User: The target is a DUF3558 domain-containing protein from Streptomyces.

Target sequence: MTTASMSTAPGQVAAQPDPAPRRPTARRLSALVVAAQLALLLTACSEPEEKRSFTPPPDLCGTPVPTASLDAVLPKSGKTLETRAQSREVGRTHCEVVVDDTLALSAFSEWKKGDSLTKVAHSNPFVDLDEHTSEDGTYVWSNRGGVRLVSCPVAEKKHPERDLFIRVLIYDKKFSDADAAKKLLLAYAKSVADSVDCKAAA

Starting minibinder: SKFIEFLEAKSKELIREARERLAQVPEGSEEAAELFLDIEDAFKQLFILIDEAEDDPDPETRRRAAELRAVVASRMKELLARQ

Predicted structure:
């Protein structure tokens, strides 16, 4: 193609005033890369890699618990959370919390005959729930959960010769905060003890 | 490898102890029902640990974990069929 228009800019390249060697053209790319790295660092600091797309519920299968206490023992990441109330059998209630199809937490209310905190704490042979003992001897805990003995005078008549134990099991292997486990145990146990099924009547 | 060896040994112990405890209580009793619940809880924990071993970077550990799952599932089914 012979267009005179292509030759119209020969004078545009005439000026070259700077003879000194220049830094590599990568300076602007280096500045952009540094700025992008700073933005990534700021984003990483404000948005941790562990992502959670679920909201902790305000209760465990109908038993109220402080959201903060439950949140502290749940996995730091995951897309879904489901609670499952297991069939009530033999004076036991059992609430499971499942995150992304993996069991994360169990909360039990168990009327047991001839048992103790230590025996209940070792009923699951894979975990040790009694690393710590309360000063009054009414509960034990570890970073895997705990067991609390609860007085429940109203329901006691339905469960002769049995004691009510509250047990929490935490399955998340990344979790190791025994104080958070204790707080959830005590909050759940208090909610059970304060329930109409347990304290109703004067 | 030490983890899978622990799981293999603990699984055998759990199954043996479950059989022994069930043999000491009347079939269909309230005590048997309580014991079945405790056994089920223990197996749930065991399966969580087996899941962990099935994700091990070592292929031999993953193979042993898969084999252990099959054995444990079969034994649990036999135990719970007595309910």
């Amino acid at each position: 193609m012979t267009t005179a228009s292509m030759s119209t800019a020969p004078g545009q390249v005439a000026a070259q005033p700077d003879p000194a060697p220049r830094r590599p053209t990568a300076r602007r790319l280096s500045a952009l890369v540094v700025a992008a790295q700073l933005a990534l660092l700021l984003t990483a600091c404000s948005e941790p890699e562990e992502k959670r797309s679920f909201t902790p519920p305000p209760d465990l299968c109908g038993t109220p618990v402080p959201t903060a206490s439950l949140d502290a023992v749940l996995p730091k990441s995951g897309k879904t959370l489901e609670t499952r109330a297991q069939s009530r059998e033999v004076g036991r209630t059992h609430c499971e919390v499942v995150v992304d199809d993996t069991l994360a937490l169990s909360a039990f209310s168990e009327w047991k005959k001839g048992d103790s905190l230590t025996k209940v704490a070792h009923s699951n042979p894979f975990v040790d729930l009694d690393e710590h003992t309360s000063e009054d001897g009414t509960y034990v805990w570890s970073n895997r959960g705990g067991v609390r003995l609860v007085s429940c005078p109203v329901a006691e008549k339905k469960h002769p010769e049995r004691d009510l134990f509250i047990r929490v099991l935490i399955y998340d292997k990344k979790f190791s905060d025994a104080d958070a486990a204790k707080k959830l145990l005590l909050a759940y146990a208090k909610s059970v003890a304060d329930s109409v099924d347990c304290k109703a009547a004067a | 490898s030490k983890f899978i060896e622990f799981l293999e040994a603990k699984s055998k112990e759990l199954i043996r102890e479950a059989r022994e405890r069930l043999a000491q209580v009347p079939e269909g009793s309230e005590e048997a029902a309580e014991l079945f619940l405790d056994i089920e809880d223990a197996f749930k924990q065991l399966f969580i640990l087996i899941d962990e071993a099935e994700d091990d970077p070592d292929p031999e550990t993953r193979r042993r974990a898969a084999e252990l799952r099959a054995v444990v599932a079969s034994r649990m089914k036999e135990l719970l069929a007595r309910q």

Every structure here is computed and every binding effect predicted, with nothing measured. In the first round, is the E30A variant predicted to bind the target more strongly?

Advisor: No, it is predicted to bind more weakly. Binder Glu30, on helix 2, rests against target Val90 and forms a salt bridge with target Arg162. Alanine keeps neither contact, probably because it is too short. The starting design remains the parent.

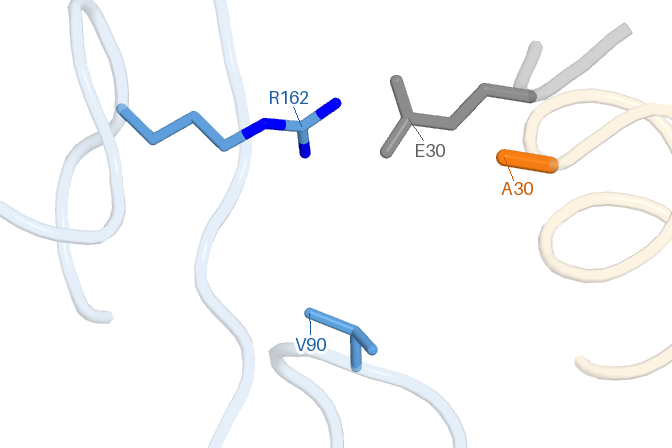
E30A, with the old side chain in gray, the new one in orange, and target Val90 and Arg162 in blue. The close-ups each come from a single predicted structure, whose polar contacts are dashed; the text goes by what most predictions agree on, which may be fewer bonds.

User: With L37M, D38N, A42T and K44R together, is predicted binding stronger or weaker?

Advisor: Much weaker. In the parent, Leu37 and Ala42 touch target Arg92 and Pro125 respectively, Asp38 pairs with target Arg92 and Lys112, and Lys44 with target Glu96. The variant cannot be placed reliably on the target, so its contacts offer no explanation. The parent stays.

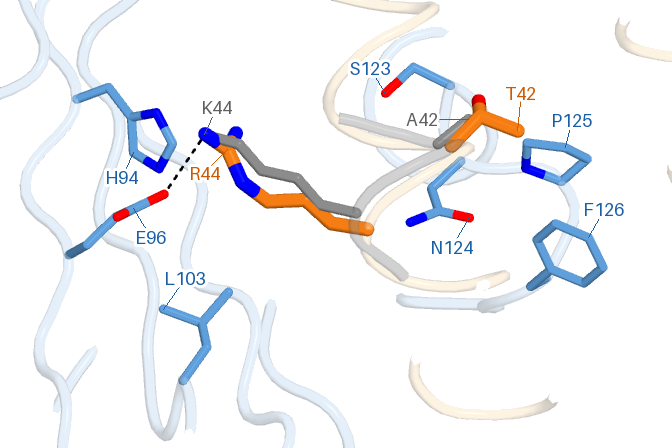
K44R and A42T near target Glu96, Asn124, Pro125 and Phe126.

User: What's the predicted effect of K10F, A23E, L37D and D51E on binding?

Advisor: Strongly negative. The parent's Lys10 lies against target Pro125 and Phe126, and its Leu37 against target Arg92, while Ala23 and Asp51 make no lasting contact. No dependable bound arrangement emerges for the variant, and no single substitution can be blamed. All are dropped.

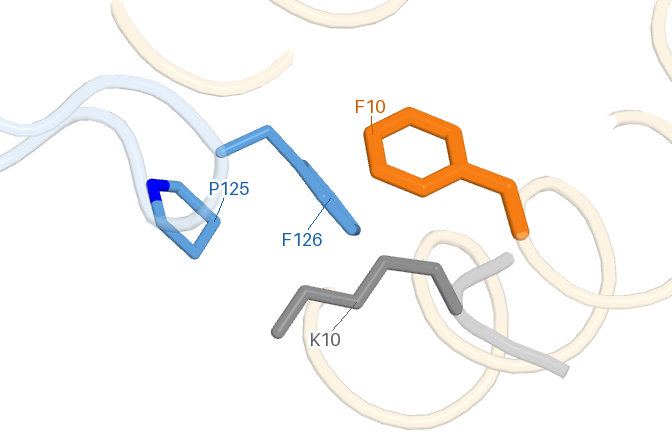
K10F beside target Pro125 and Phe126.

User: Is the variant with L14H, E30Y, E34Y and L37F predicted to bind more strongly?

Advisor: Yes, it is, and it becomes the parent. Binder Tyr30 and Tyr34 give up the glutamates' salt bridges to target Arg162, which binder Glu31 now engages. Tyr30 lies against target Val90 and Arg162, hydrogen bonding to His159 and the Val90 backbone. Tyr34 spreads across target Val90, Arg92 and Glu110 through Lys112, hydrogen bonding to the Trp111 backbone.

Binder Phe37 adds target Arg88 and Val90 to leucine's Arg92 contact, His14 stays on target Phe126, and Asp38 loses its bridge to target Arg92. Aromatic rings can cover valine and the long stems of basic side chains, which may help, but the credit belongs to the group.

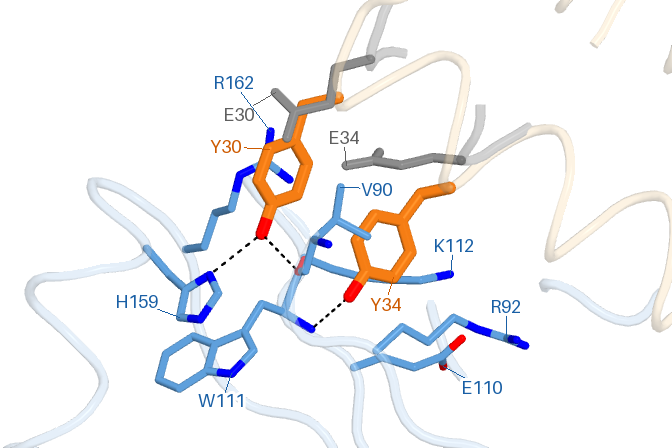
E34Y and E30Y among target Val90, Arg92, Trp111, His159 and Arg162.

User: Pick the word for L46W's expected binding: stronger or weaker?

Advisor: Weaker, by a wide margin. Tryptophan touches target Phe126 as leucine does, but binder Lys10 and Ala42 lose that ring, and Gln45 loses target Asn124. The larger side chain may crowd this loop, and new salt bridges elsewhere do not compensate. Leu46 stays.

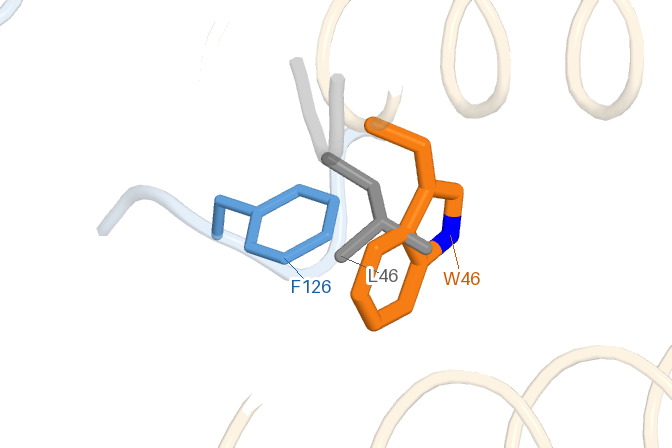
L46W beside target Phe126.

User: What's the computed effect of E31D?

Advisor: Neutral. Aspartate is one carbon shorter but preserves the salt bridge to target Arg162, so either acid seems to serve. The parent keeps Glu31.

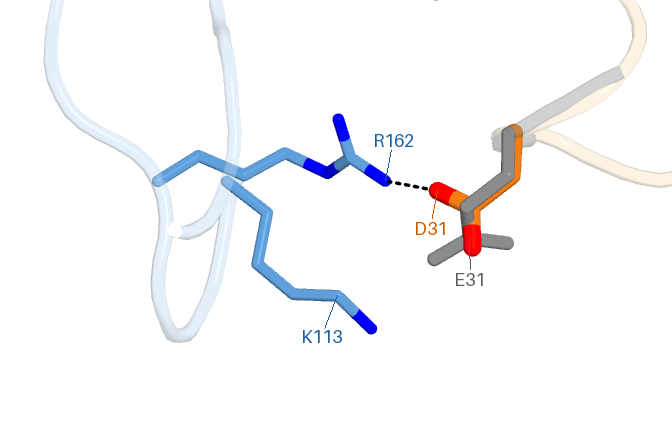
E31D near target Lys113 and Arg162.

User: Is K44Y predicted to strengthen binding?

Advisor: No, it is predicted to weaken it greatly. Binder Lys44's salt bridge with target Glu96 gives way to tyrosine contacts with target Leu103 and Tyr171. The binder shifts, and its Asp41 leaves target Phe108, among other changes. The charge pair may help hold the helix in position, and Lys44 is retained.

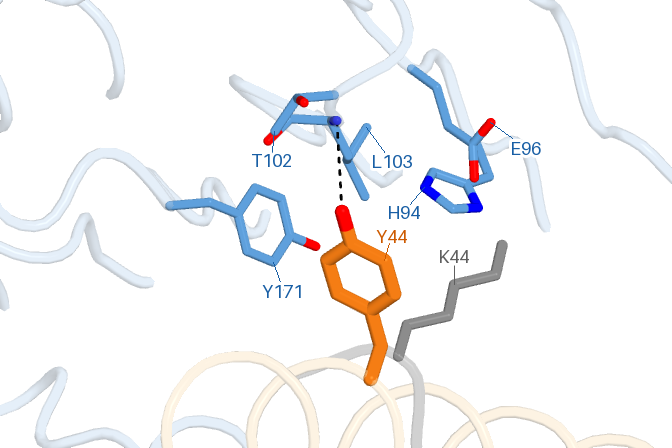
K44Y near target Glu96, Leu103 and Tyr171.

User: For K10L, Y30E, Y34Q and Q45R, is modelled binding stronger or weaker?

Advisor: Weaker. Binder Gln34 only grazes the target where tyrosine fits broadly, Glu30 trades tyrosine's contacts for a bridge to target Arg162, and Leu10 loses target Pro125. Binder Arg45 hydrogen bonds to the target's Phe126 backbone but sits near its Arg144, a possible repulsion. These effects cannot be separated, and the parent stands.

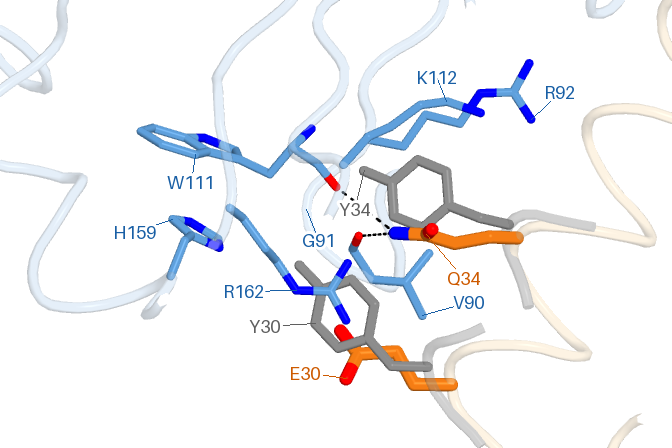
Y34Q and Y30E near target Val90, Trp111 and Arg162.

User: What effect are A33M, A42S, I48Y and E52D expected to have?

Advisor: A strongly negative one. Binder Tyr48 keeps target Tyr171 but loses isoleucine's contact with Leu103. Yet Met33 settles onto target Val90, Ser42 adds target Asn124, and Asp52 forms a salt bridge with target Lys173, which glutamate simply touches. The contacts do not explain so large a decline. Nothing carries forward.

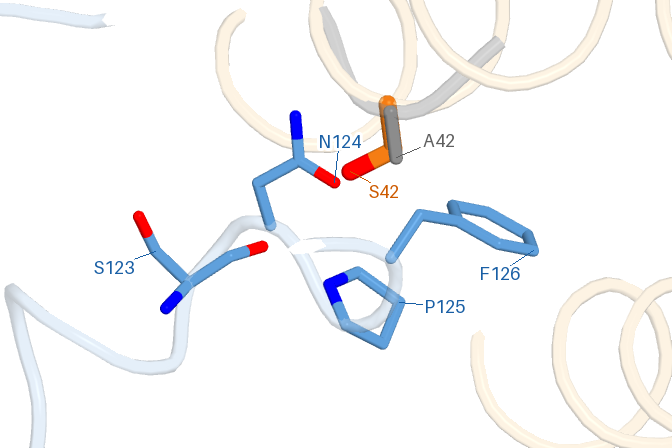
A42S beside target Ser123, Asn124, Pro125 and Phe126.

User: Is the H14L, Y30E, F37L and F47Y variant predicted to bind more strongly?

Advisor: No, the prediction is far weaker binding. Binder Glu30 bridges to target Arg162 in place of Glu31 but lacks tyrosine's hydrogen bonds, and Leu37 retains only target Arg92. Leu14 still meets target Phe126, while position 47 stays off the interface. Reduced coverage around target Val90 is a plausible cause, though none is isolated. The parent is unchanged.

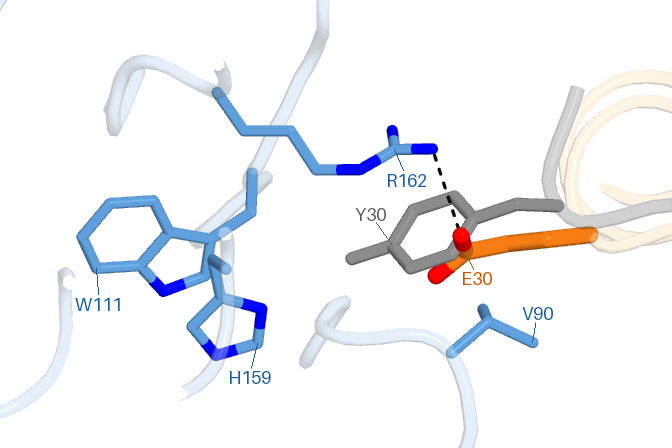
Y30E near target Val90, His159 and Arg162.

User: Stronger or weaker: what is predicted for H14K, Y30E, E31D and Y34E?

Advisor: Much weaker. Binder Glu30 and Glu34 both pair with target Arg162, replacing the tyrosines' broad contacts, while Asp31 has no stable partner. Lys14 touches target Pro125 instead of Phe126. Three acids may be competing for one arginine, but that is an inference about the whole set, which is dropped.

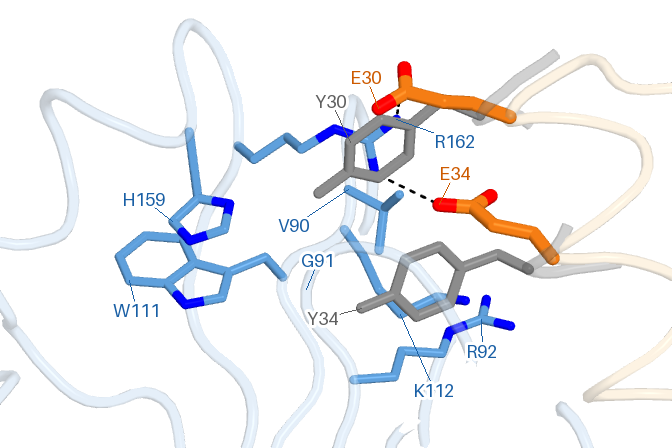
Y34E and Y30E near target Val90, Arg92, Trp111 and Arg162.

User: What's the modelled effect of I48L?

Advisor: Neutral. Both side chains nestle against target Leu103 and Tyr171, suggesting that this patch accepts either branching pattern at the same size. The parent keeps Ile48.

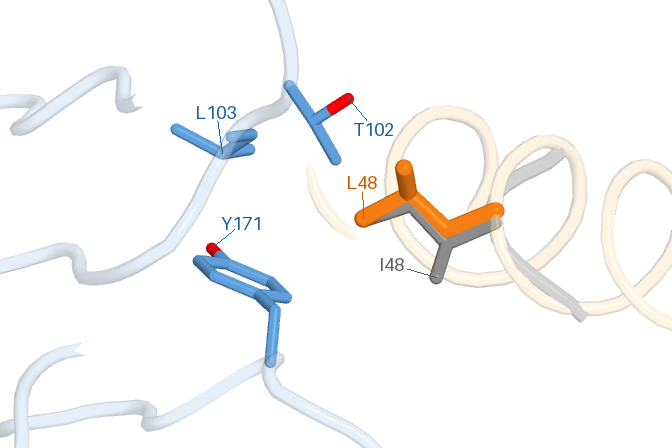
I48L beside target Leu103 and Tyr171.

User: Is D38K expected to improve binding?

Advisor: No, predicted binding is comparable. Binder Asp38 pairs with target Lys112 but also lies near the negative Glu110, whereas lysine finds no lasting partner. Losing an attraction and a repulsion together may balance out. Nearby, binder Tyr34 and Phe37 gain contacts as Tyr30 loses some. Asp38 stays.

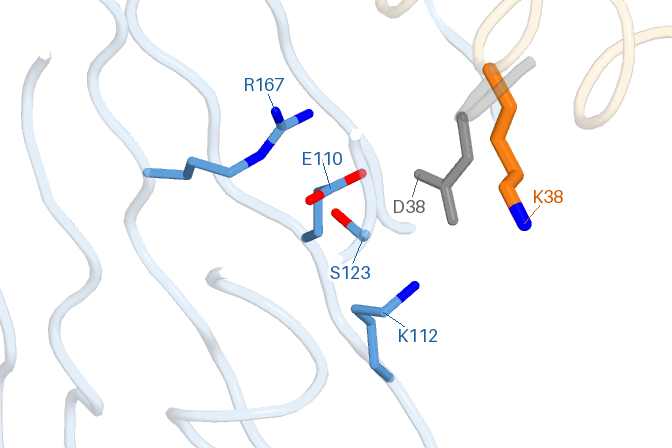
D38K near target Glu110 and Lys112.

User: Which word fits Q45S's predicted binding: stronger or weaker?

Advisor: Stronger. Binder Gln45 leans on target Asn124, Phe126, Val127 and Tyr171, while serine instead hydrogen bonds to Asn124. A small polar group may fit beside this loop more comfortably than a long side chain, despite touching less of it. This variant becomes the parent.

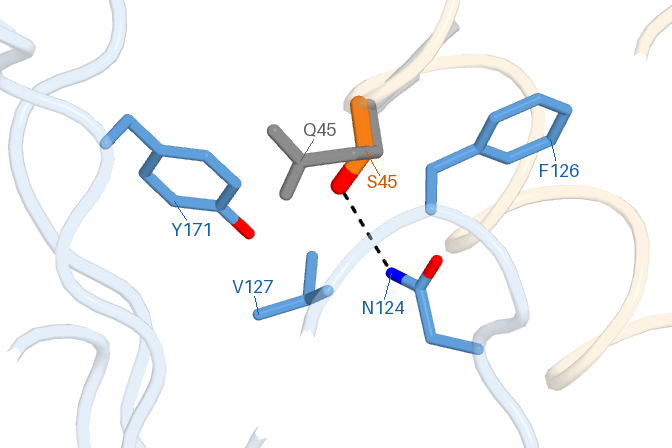
Q45S among target Asn124, Phe126, Val127 and Tyr171.

User: What does E52M do to computed binding?

Advisor: The effect is neutral. Methionine lies along target Lys173 as glutamate does, so the negative charge seems dispensable in this parent. Glu52 is retained.

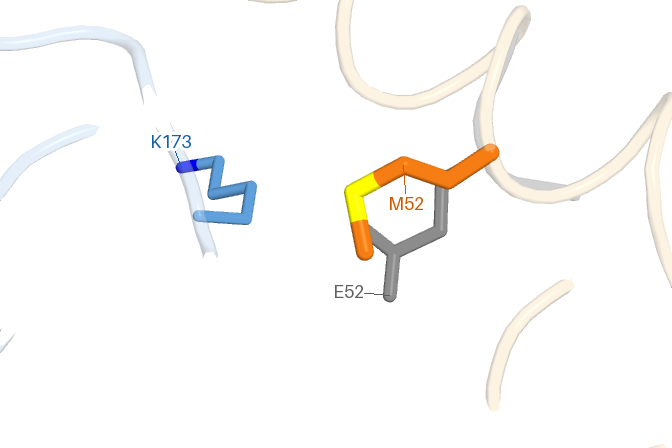
E52M beside target Lys173.

User: Is Y34E on its own predicted to bind more strongly?

Advisor: No, it comes out comparable in the prediction. The binder loses tyrosine's broad contacts and its hydrogen bond to the target's Trp111 backbone, but glutamate's salt bridge to target Arg162 may compensate. The earlier decline involving Y34E may therefore depend on the accompanying substitutions, although that parent also lacks Ser45. Tyr34 stays.

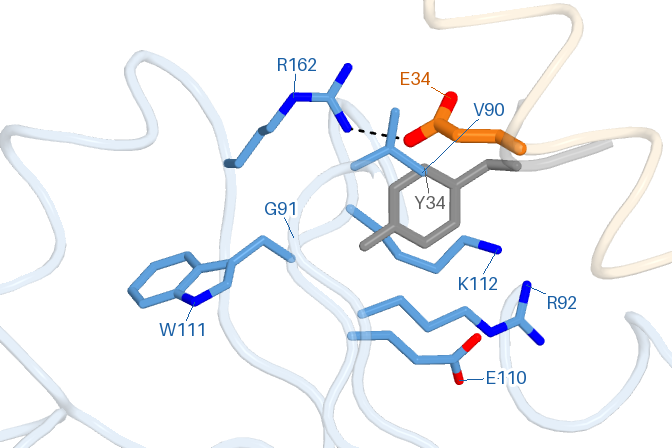
Y34E near target Val90, Arg92, Trp111 and Arg162.

User: Is expected binding stronger or weaker with F37L?

Advisor: Neither; about equal. Leucine keeps target Arg88 and Arg92 but loses Val90, and the hydrogen bond to the target's Trp111 backbone passes from binder Tyr34 to Tyr30. A ring seems unnecessary at position 37 in this setting, though the parent keeps Phe37.

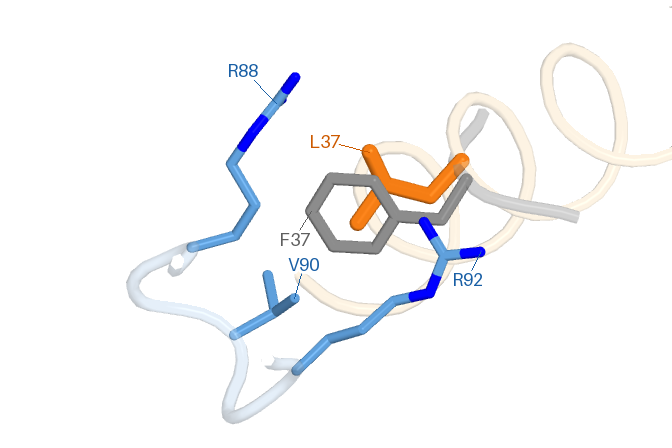
F37L beside target Arg88, Val90 and Arg92.

User: What's the predicted effect of Y34H, F37M, D38G and D41N?

Advisor: Strongly negative. Binder His34 and Met37 touch only target Arg92, and Gly38 loses the bridge to target Lys112. Asn41 replaces aspartate's salt bridges to target Arg92 and Arg167 with hydrogen bonds to target Asn124, Arg167 and Tyr171. Lost charge pairing, reduced coverage and glycine's tendency to loosen helices could all contribute. The parent stands.

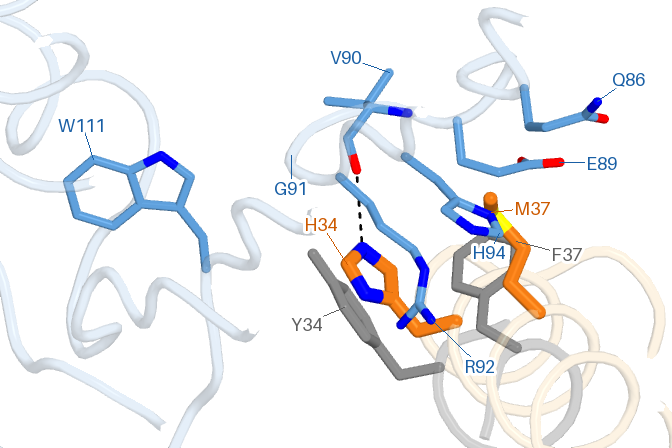
Y34H and F37M near target Val90, Arg92 and Trp111.

User: Which design is best overall, and what does this target want from a binder?

Advisor: The best carries L14H, E30Y, E34Y, L37F and Q45S, and is predicted to bind far more strongly than the start.

Final sequence: SKFIEFLEAKSKEHIREARERLAQVPEGSYEAAYLFFDIEDAFKSLFILIDEAEDDPDPETRRRAAELRAVVASRMKELLARQ

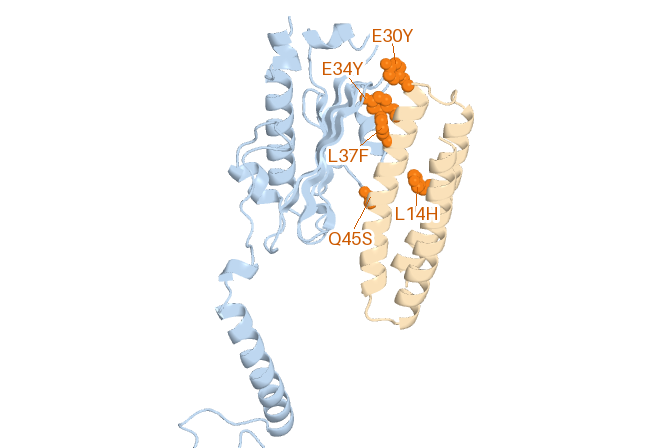
The final complex, with the target in pale blue, the binder in pale orange, and side chains that differ from the start as orange spheres.

Helix 2 carries most of the modelled interface. Its Ala42, Leu46 and Leu49 join Lys10 and His14 of helix 1 around target Phe126. Here the predictions favor leucine over bulky tryptophan at binder position 46, and a small serine at 45 that hydrogen bonds to target Asn124.

They also favor binder Lys44, paired with target Glu96, over tyrosine. Keeping Asp41 between target Arg92 and Arg167 looks prudent, though it is never changed alone. Around target Val90, they favor Tyr30, Tyr34 and Phe37 as a group. Glutamate at 34 or leucine at 37 is tolerated singly, but every combination that removes two of these rings fares worse, with other substitutions possibly contributing. At binder position 30, they favor a side chain that reaches target Val90 and Arg162, so avoid alanine.

Elsewhere on the binder, the predictions leave room for either acid at 31, aspartate or lysine at 38, isoleucine or leucine at 48, and glutamate or methionine at 52.